Side-chain swaps in an antibody Fv against a Hymenobacter DUF7668 protein

The target was a DUF7668 domain-containing protein from Hymenobacter.

Target sequence: MHGFNKKQVSATIQHIVHLLSSGGLEQVLQGGKPSRCATEDLNAVLAEHGQRFTLPAKAPKTYLTHGEGESAELYADIRLCVDGGPSDLVLRCTLFAEHNAGHYAYRVEDLLAP

Starting Fv, numbered sequentially along each chain: VH: QVQLQESGPGLVKPSETLSLTCTVSGFLNRPNFFHWVRQAPGKGLEWLGVIFIFYGTYYNTPFTSRLTISVDTSKNQFSLKLSSVTAADTAVYYCARSENKYLRHWGQGTLVTVSS VL: EIVLTQSPDFQSVTPKEKVTITCRASQSVGSRLHWYQQKPDQSPKLLIKHASTLLSGIPSRFSGSGSGTDFTLTINSLEAEDAATYYCQQKSGSSFTFGQGTKLEIK

Predicted complex (target, then binder):
């Protein structure tokens, strides 16, 4: 992970899912950099599923991909839990290699659903 | 840019399994949505199912007992297997990738004929 | 399950005329309805997403409107290359559903 600390990446992902479980999509968006996607598209995905985000029993299943080129960006695709279990929802985020208190800065890019 | 290309036999005998492969440029190393859609001659588009890479598959209800969609990330391929085919399964088969809730990228399609 | 019904099934049209195609959903889909063009012997191509948003590279003669259950695709000055079949599409739950298609032919 170019310029990213594994423990701090994990802490960032845990922070994001905690915000989701406690305050939903709105809280996660407020905690990150301004999103470039249309908020109404994200809300439409959420409203269609009508589900409550919950904390995972273990660390959330996450797929990590480097940004292309020399970018100081890490792409995180986080499997979300709803109603106490794994779901088909994935939150797509970008993490930025910036100094932070305990976690990286992030931006929500999309909410993926089948 | 996403590029998709279907491949497989053009002729399948009744009662056998139809097997197709879609080769994809990129996107198999992260969660993405890849679909199979078919079109019988002179008919409209019929959605068959989707694979959400690394998470699972979702099938159109009439196909749940016959359809398997799978992925081989080492070959940049995802596949369709449709068992117990009949003449009603004759169609052009497309692979596609969705963005959000619409099919943004399509393969060029491959005709499969089910005939004795 | 949501059914999409297009009208007309077929239309023979003259170049430079305005063409209107409709799609009616059996239940509200909000603005999440998408339009595709399929030219003869080609794969479908996405034209319009979210009822009215034209994709990059699609000619401005194409437009879409509607919300809820009633949607319209408009071609303001038909060109010969627009001879194709047009499909509307929505997604509900995990299922994608297409309308039956509207075929346009040049007179």
């Amino acid at each position: 992970m170019h310029g990213f600390n594994k423990k701090q990446v994990s802490a960032t992902i845990q922070h994001i899912v905690h915000l989701l479980s406690s305050g939903g999509l709105e809280q996660v968006l407020q905690g990150g950099k301004p999103s470039r996607c249309a908020t109404e598209d994200l809300n439409a995905v959420l409203a269609e599923h009508g589900q409550r985000f919950t904390l995972p029993a273990k660390a959330p299943k996450t797929y990590l991909t480097h940004g292309e080129g020399e970018s100081a960006e890490l792409y995180a695709d986080i499997r979300l839990c709803v109603d106490g279990g794994p779901s088909d929802l994935v939150l797509r985020c970008t993490l930025f290699a910036e100094h932070n208190a305990g976690h990286y800065a992030y931006r929500v890019e999309d909410l993926l659903a089948p | 840019q996403v590029q998709l290309q279907e491949s497989g036999p053009g002729l399948v005998k009744p009662s056998e399994t139809l097997s197709l492969t879609c080769t994809v440029s990129g996107f198999l190393n992260r969660p993405n949505f890849f679909h199979w859609v078919r079109q019988a001659p002179g008919k409209g588009l019929e959605w068959l199912g989707v694979i959400f890479i690394f998470y699972g598959t979702y099938y159109n209800t009439p196909f749940t007992s016959r359809l398997t969609i799978s992925v081989d990330t080492s070959k940049n391929q995802f596949s369709l297997k449709l068992s117990s085919v009949t003449a009603a399964d004759t169609a052009v088969y497309y692979c596609a990738r969705s963005e959000n809730k619409y099919l943004r990228h399509w393969g060029q399609g491959t005709l499969v004929t089910v005939s004795s | 399950e949501i059914v999409l019904t297009q009208s007309p099934d077929f239309q023979s049209v003259t170049p430079k005329e305005k063409v209107t195609i409709t799609c009616r959903a059996s239940q509200s889909v909000g603005s999440r309805l998408h339009w595709y063009q399929q030219k003869p012997d080609q794969s479908p191509k996405l034209l319009i997403k979210h009822a009215s948003t034209l994709l990059s590279g699609i000619p401005s003669r194409f437009s879409g409107s509607g919300s809820g259950t009633d949607f319209t695709l408009t071609i303001n000055s038909l060109e010969a290359e627009d001879a194709a079949t047009y499909y509307c599409q929505q997604k509900s739950g995990s299922s994608f559903t297409f309308g039956q298609g509207t075929k346009l032919e040049i007179k």

All structures and binding effects were computed rather than measured.

The first step combined light-chain R32->Y, K91->V and G93->V. R32 had formed a salt bridge with target D41 and touched target A44, K91 had hydrogen-bonded to the backbone of target P114, and G93 had grazed target E48 and P114. Carrying these swaps, the binder was impaired in predicted binding, so the start remained the parent sequence. No reliable pose emerged to show why.

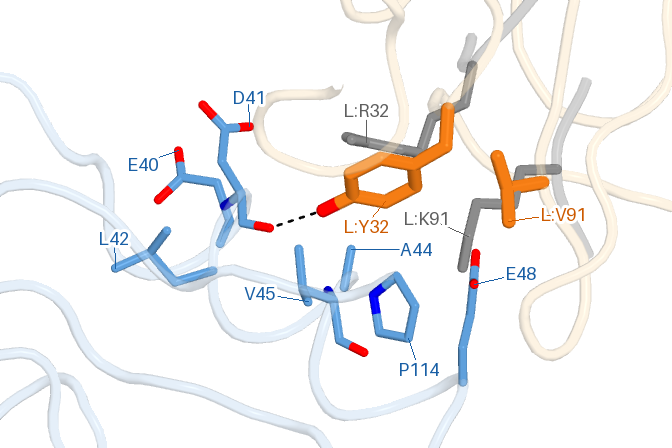
Light-chain R32->Y and K91->V near target D41, A44 and P114, with old side chains gray, new ones orange and target residues blue. Only one of the repeated predictions is pictured each time, with dashes for its possible hydrogen bonds; the text counts only contacts that most of the models share.

Step two joined heavy-chain F33->Y and Y55->F with light-chain K91->Y. On the target, the phenylalanine had covered L112, A113 and P114, the tyrosine Y63, R79 and V90, and the lysine P114. Relative to the parent sequence, modelled binding deteriorated, and the swaps were dropped. Their contacts could not be established.

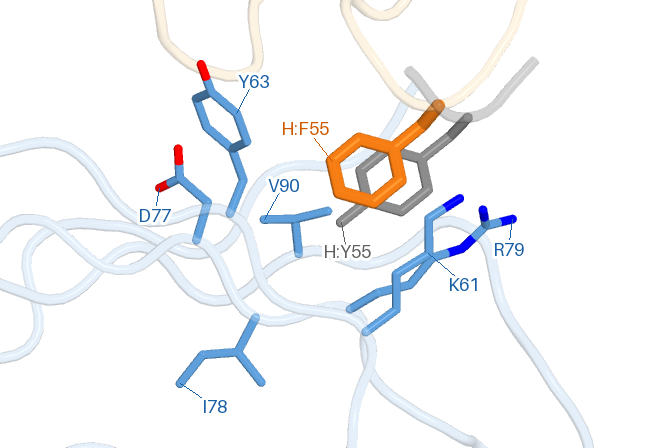
Heavy-chain Y55->F near target Y63, R79 and V90.

Next came heavy-chain R30->P and F33->V with light-chain G93->A. Heavy-chain R30, in CDR-H1, had rested on target Y75 and paired with target D77. The variant showed greatly reduced predicted binding and was discarded. Its placement was uncertain, though both heavy-chain replacements may have been too short to reach the old partners.

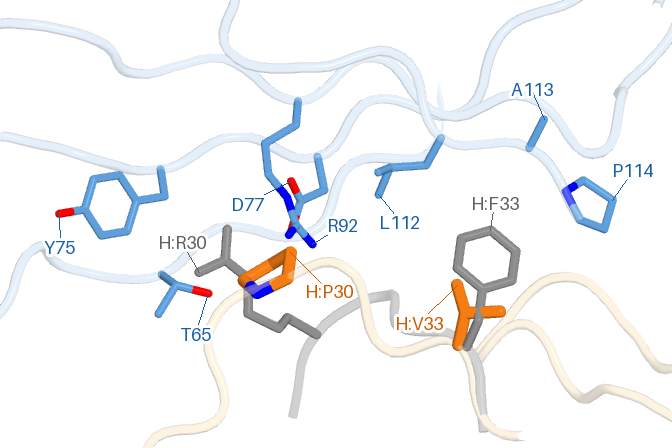
Heavy-chain R30->P and F33->V, overlaid on the parent pose, near target Y75, D77 and P114.

Step four paired heavy-chain K101->L with light-chain R32->W. Both old residues had faced a target helix, the lysine at V45 and E48 and the arginine at D41 and A44. In a word, the prediction was worse, and the parent sequence stayed. Without a dependable pose, neither swap could be singled out.

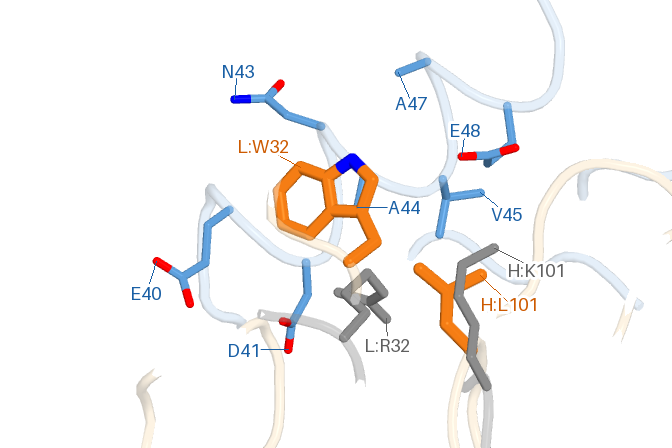
Light-chain R32->W and heavy-chain K101->L near target D41, A44, V45 and E48.

Step five made heavy-chain R30->W and F54->L, replacing the arginine beside target Y75 and a CDR-H2 ring that had leaned on target Y63. Once these were in the sequence, expected affinity was far lower, and neither was kept. The modelled complex was too uncertain to explain the loss.

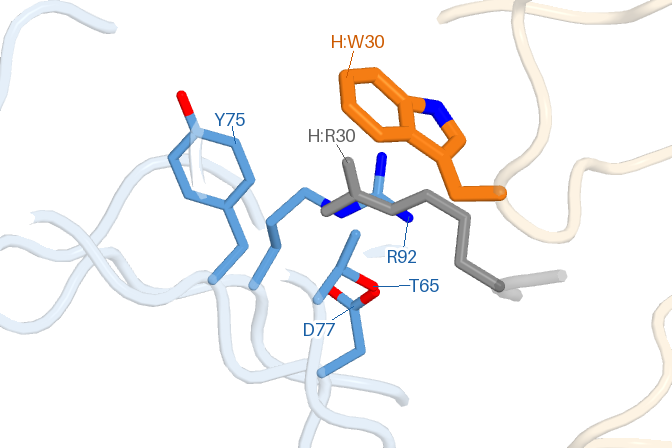
Heavy-chain R30->W, overlaid on the parent pose, near target Y75, D77 and R92.

Heavy-chain F54->M then accompanied light-chain K91->M and S94->L. The ring had met target Y63, while the lysine had held target P114 and the serine had only brushed it. With these swaps, the binder was severely impaired in predicted binding and was set aside. New contacts were unresolved, although methionine cannot donate a side-chain hydrogen bond as lysine can.

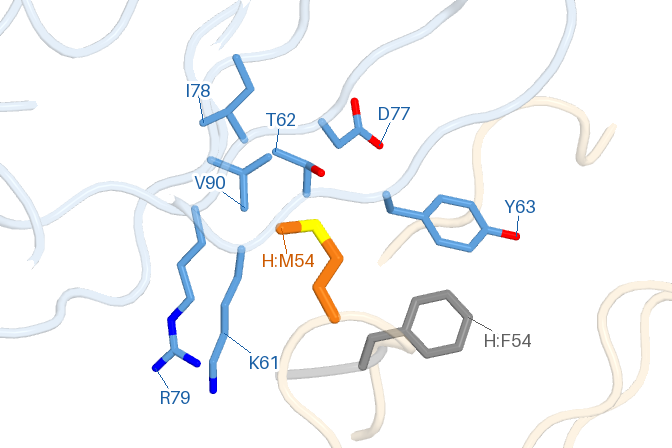
Heavy-chain F54->M near target K61, Y63 and R79.

Step seven tried heavy-chain F54->V with light-chain R32->Y and S94->G, at positions that had faced target Y63, D41 and P114, respectively. Computed binding deteriorated against the parent sequence, which was retained. No pose was trustworthy, but valine may have offered target Y63 less surface than a ring did.

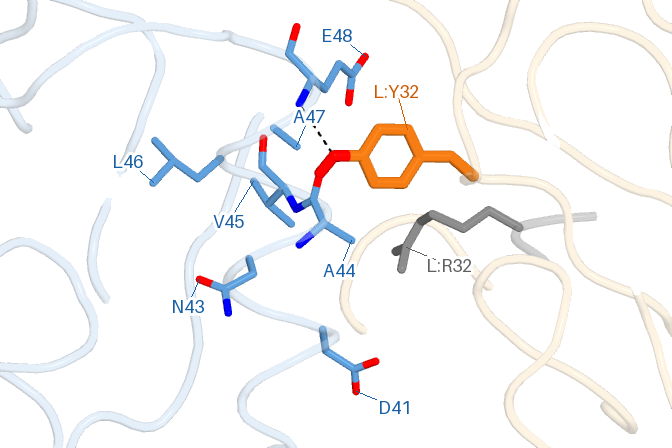
Light-chain R32->Y near target D41, A44 and E48.

Step eight made light-chain R32->L, H50->K and K91->I. The histidine had scarcely reached target D41, whereas the arginine and the original lysine had made polar contacts with target D41 and P114. The variant showed reduced predicted binding and was dropped. It could not be placed reliably, but hydrocarbon side chains plausibly suited those acid and backbone oxygens poorly.

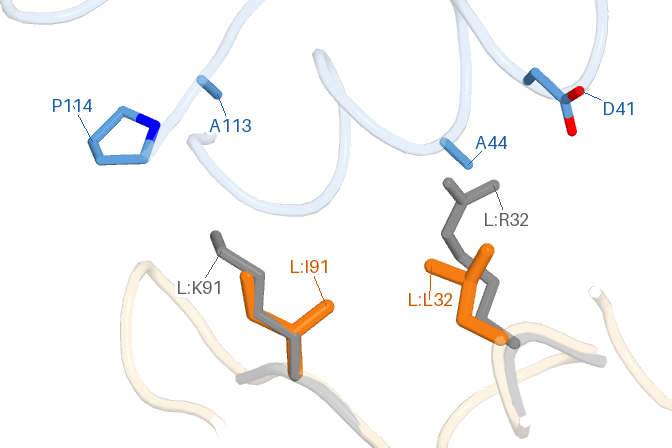
Light-chain R32->L and K91->I, overlaid on the parent pose, near target D41, A44 and P114.

Heavy-chain R30->W returned with its neighbor P31->F. The proline had nestled against target Y63 and D77, its backbone hydrogen-bonded to target R92. In short, the prediction was far worse, and both swaps were discarded. Two bulky rings may have distorted CDR-H1, though there was no firm pose to check.

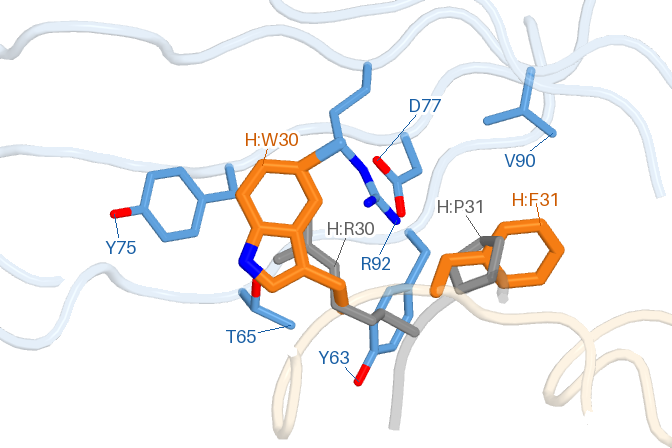
Heavy-chain P31->F and R30->W near target Y63, Y75, D77 and R92.

Step ten combined heavy-chain F54->G with light-chain L55->A and S94->N. The phenylalanine had lain against target Y63, the leucine had lacked a lasting partner, and the serine had skimmed target P114. With these in place, expected affinity was lower, so the parent sequence stood. New contacts were unclear, leaving lost ring packing as one possible cause.

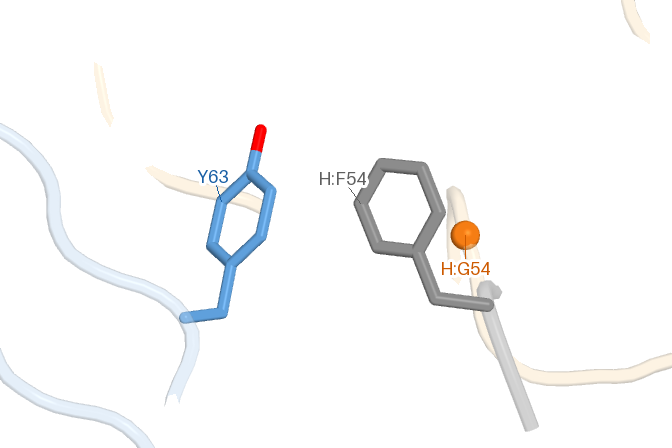
Heavy-chain F54->G beside target Y63.

Step eleven made heavy-chain F33->L and K101->F with light-chain F96->Y. Heavy-chain F33 had covered target L112 through P114, heavy-chain K101 had touched target V45 and formed a salt bridge with target E48, and light-chain F96 had made no consistent contact. Carrying these swaps, the binder was improved in predicted binding and became the parent sequence.

Heavy-chain F101, in CDR-H3, spread over target A44, V45, E48 and A113, and heavy-chain L33 kept target A113 and P114. Light-chain Y96 still had no regular partner. Elsewhere, heavy-chain N32 gained a hydrogen bond to target R92, heavy-chain Y102 met target D41, and light-chain H50 met target E40. Covering the helix's small hydrophobic residues with a ring may have outweighed the lost salt bridge, but no swap was tested alone.

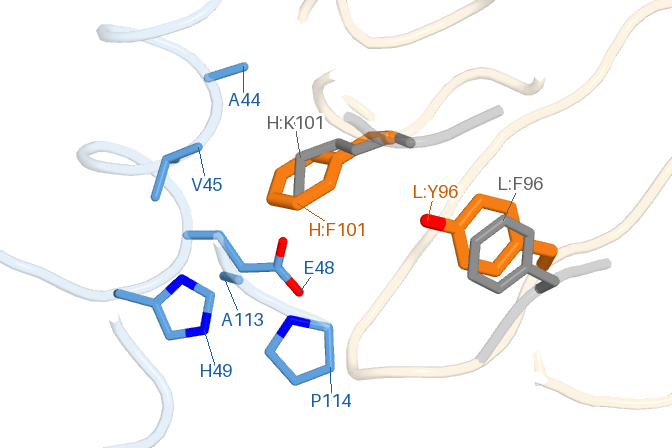
Heavy-chain K101->F and light-chain F96->Y with target A44, V45, E48 and A113.

Step twelve made heavy-chain F52->L and Y55->F in CDR-H2. The phenylalanine had touched target V90, A113 and P114, and the tyrosine target Y63, R79 and V90. Relative to the parent sequence, modelled binding improved, and both swaps were carried forward.

Heavy-chain L52 retained target V90 and P114. Heavy-chain F55 kept the tyrosine's partners, added target K61 and D77, and hydrogen-bonded through its backbone to target R79. The backbone of heavy-chain F54 also bonded to target K61, while losses included the salt bridge from light-chain K49 to target D41. A smaller side chain and a ring without its hydroxyl may together have let the loop settle closer.

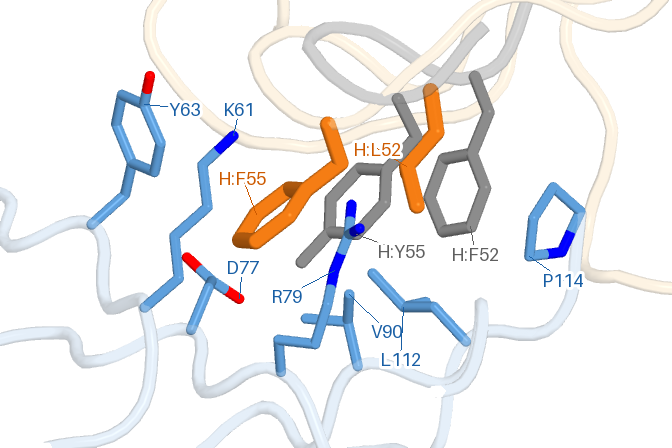
Heavy-chain Y55->F and F52->L near target K61, Y63, R79, V90 and P114.

Heavy-chain R30->H and L33->F followed, with light-chain T53->Q. The arginine had by then lain against target T65, Y75 and R92, the leucine had touched target P114, and the threonine had hydrogen-bonded to target E40. The variant showed sharply reduced predicted binding and was not kept. It gave no credible pose, but the loss echoed earlier replacements of heavy-chain R30, suggesting that its long side chain mattered for packing.

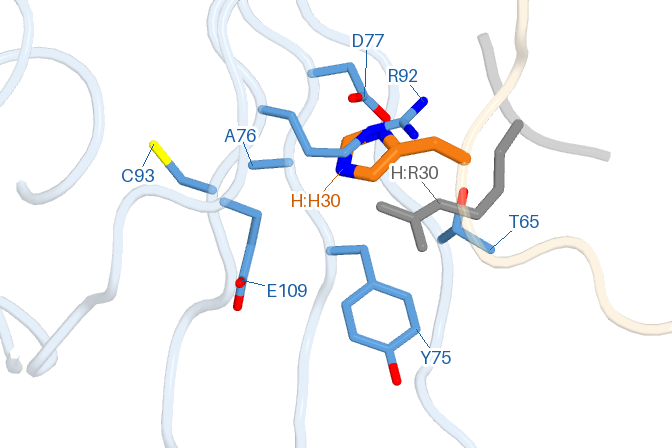
Heavy-chain R30->H, overlaid on the parent pose, near target T65, Y75 and R92.

Step fourteen made heavy-chain N32->D, F55->Y and F101->G. The asparagine had hydrogen-bonded to target R92, the first ring had occupied the patch around target Y63, and the second had covered target A44 and V45. The predicted verdict was worse, and the parent sequence stayed.

Heavy-chain D32 formed a salt bridge with target R92, but heavy-chain Y55 lost target D77 and the backbone bond to target R79, and heavy-chain G101 held no stable contact. The bond from heavy-chain F54 to target K61 also disappeared. The new charge pair apparently could not repay these losses.

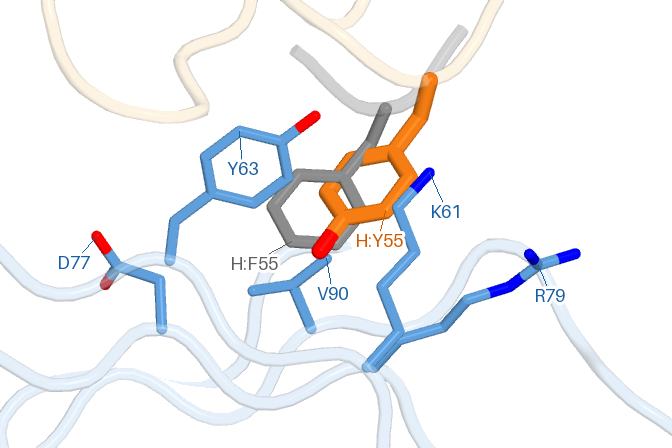
Heavy-chain F55->Y near target K61, Y63, D77 and R79.

Step fifteen combined heavy-chain L52->F and F101->I with light-chain G93->S. The leucine had touched target V90 and P114, the ring had covered target A44 and V45, and the glycine backbone had bonded to target E48. Once these were in, expected affinity was about unchanged, and the parent sequence was retained.

Heavy-chain F52 added target L112 and light-chain S93 kept the backbone bond, but heavy-chain I101 only grazed the helix and heavy-chain F55 lost target K61 and D77. New contacts to target D41 from heavy-chain N100 and light-chain K49 may have helped compensate.

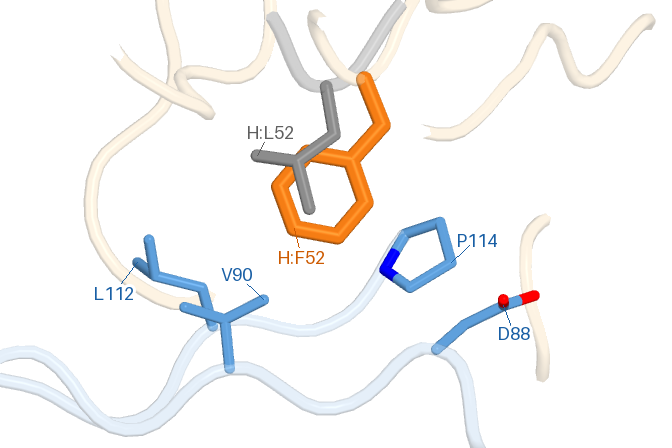
Heavy-chain L52->F near target V90, L112 and P114.

The best design came from step twelve and carried heavy-chain F33->L, F52->L, Y55->F and K101->F with light-chain F96->Y. Its predicted binding was far better than the start's, with moderate confidence in the interface.

Final Fv: VH: QVQLQESGPGLVKPSETLSLTCTVSGFLNRPNLFHWVRQAPGKGLEWLGVILIFFGTYYNTPFTSRLTISVDTSKNQFSLKLSSVTAADTAVYYCARSENFYLRHWGQGTLVTVSS VL: EIVLTQSPDFQSVTPKEKVTITCRASQSVGSRLHWYQQKPDQSPKLLIKHASTLLSGIPSRFSGSGSGTDFTLTINSLEAEDAATYYCQQKSGSSYTFGQGTKLEIK

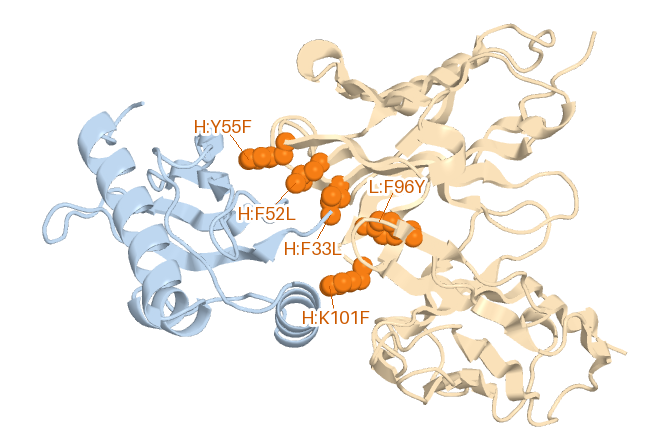
The whole final complex, with the target pale blue, the binder pale orange and side chains that differ from the start as orange spheres.

The predictions favored hydrophobic heavy-chain contacts on three patches: phenylalanine at 55 against target Y63, R79 and V90, phenylalanine at 101 against target A44 and V45, and leucines at 33 and 52 around target P114. Heavy-chain F52 and I101 were tolerated in one combination. Polar support came from heavy-chain N32 at target R92, heavy-chain Y102 and light-chain H50 at target D41, and light-chain K91 at target E48 and P114.

They also favored keeping heavy-chain R30 despite the like charge of nearby target R92, since every variant replacing it fared far worse. Variants that replaced heavy-chain F54, put hydrophobic or aromatic residues at light-chain 32 or 91, or cut heavy-chain 101 to glycine were disfavored too. Every step changed several residues, so each of these preferences remained an inference from combinations.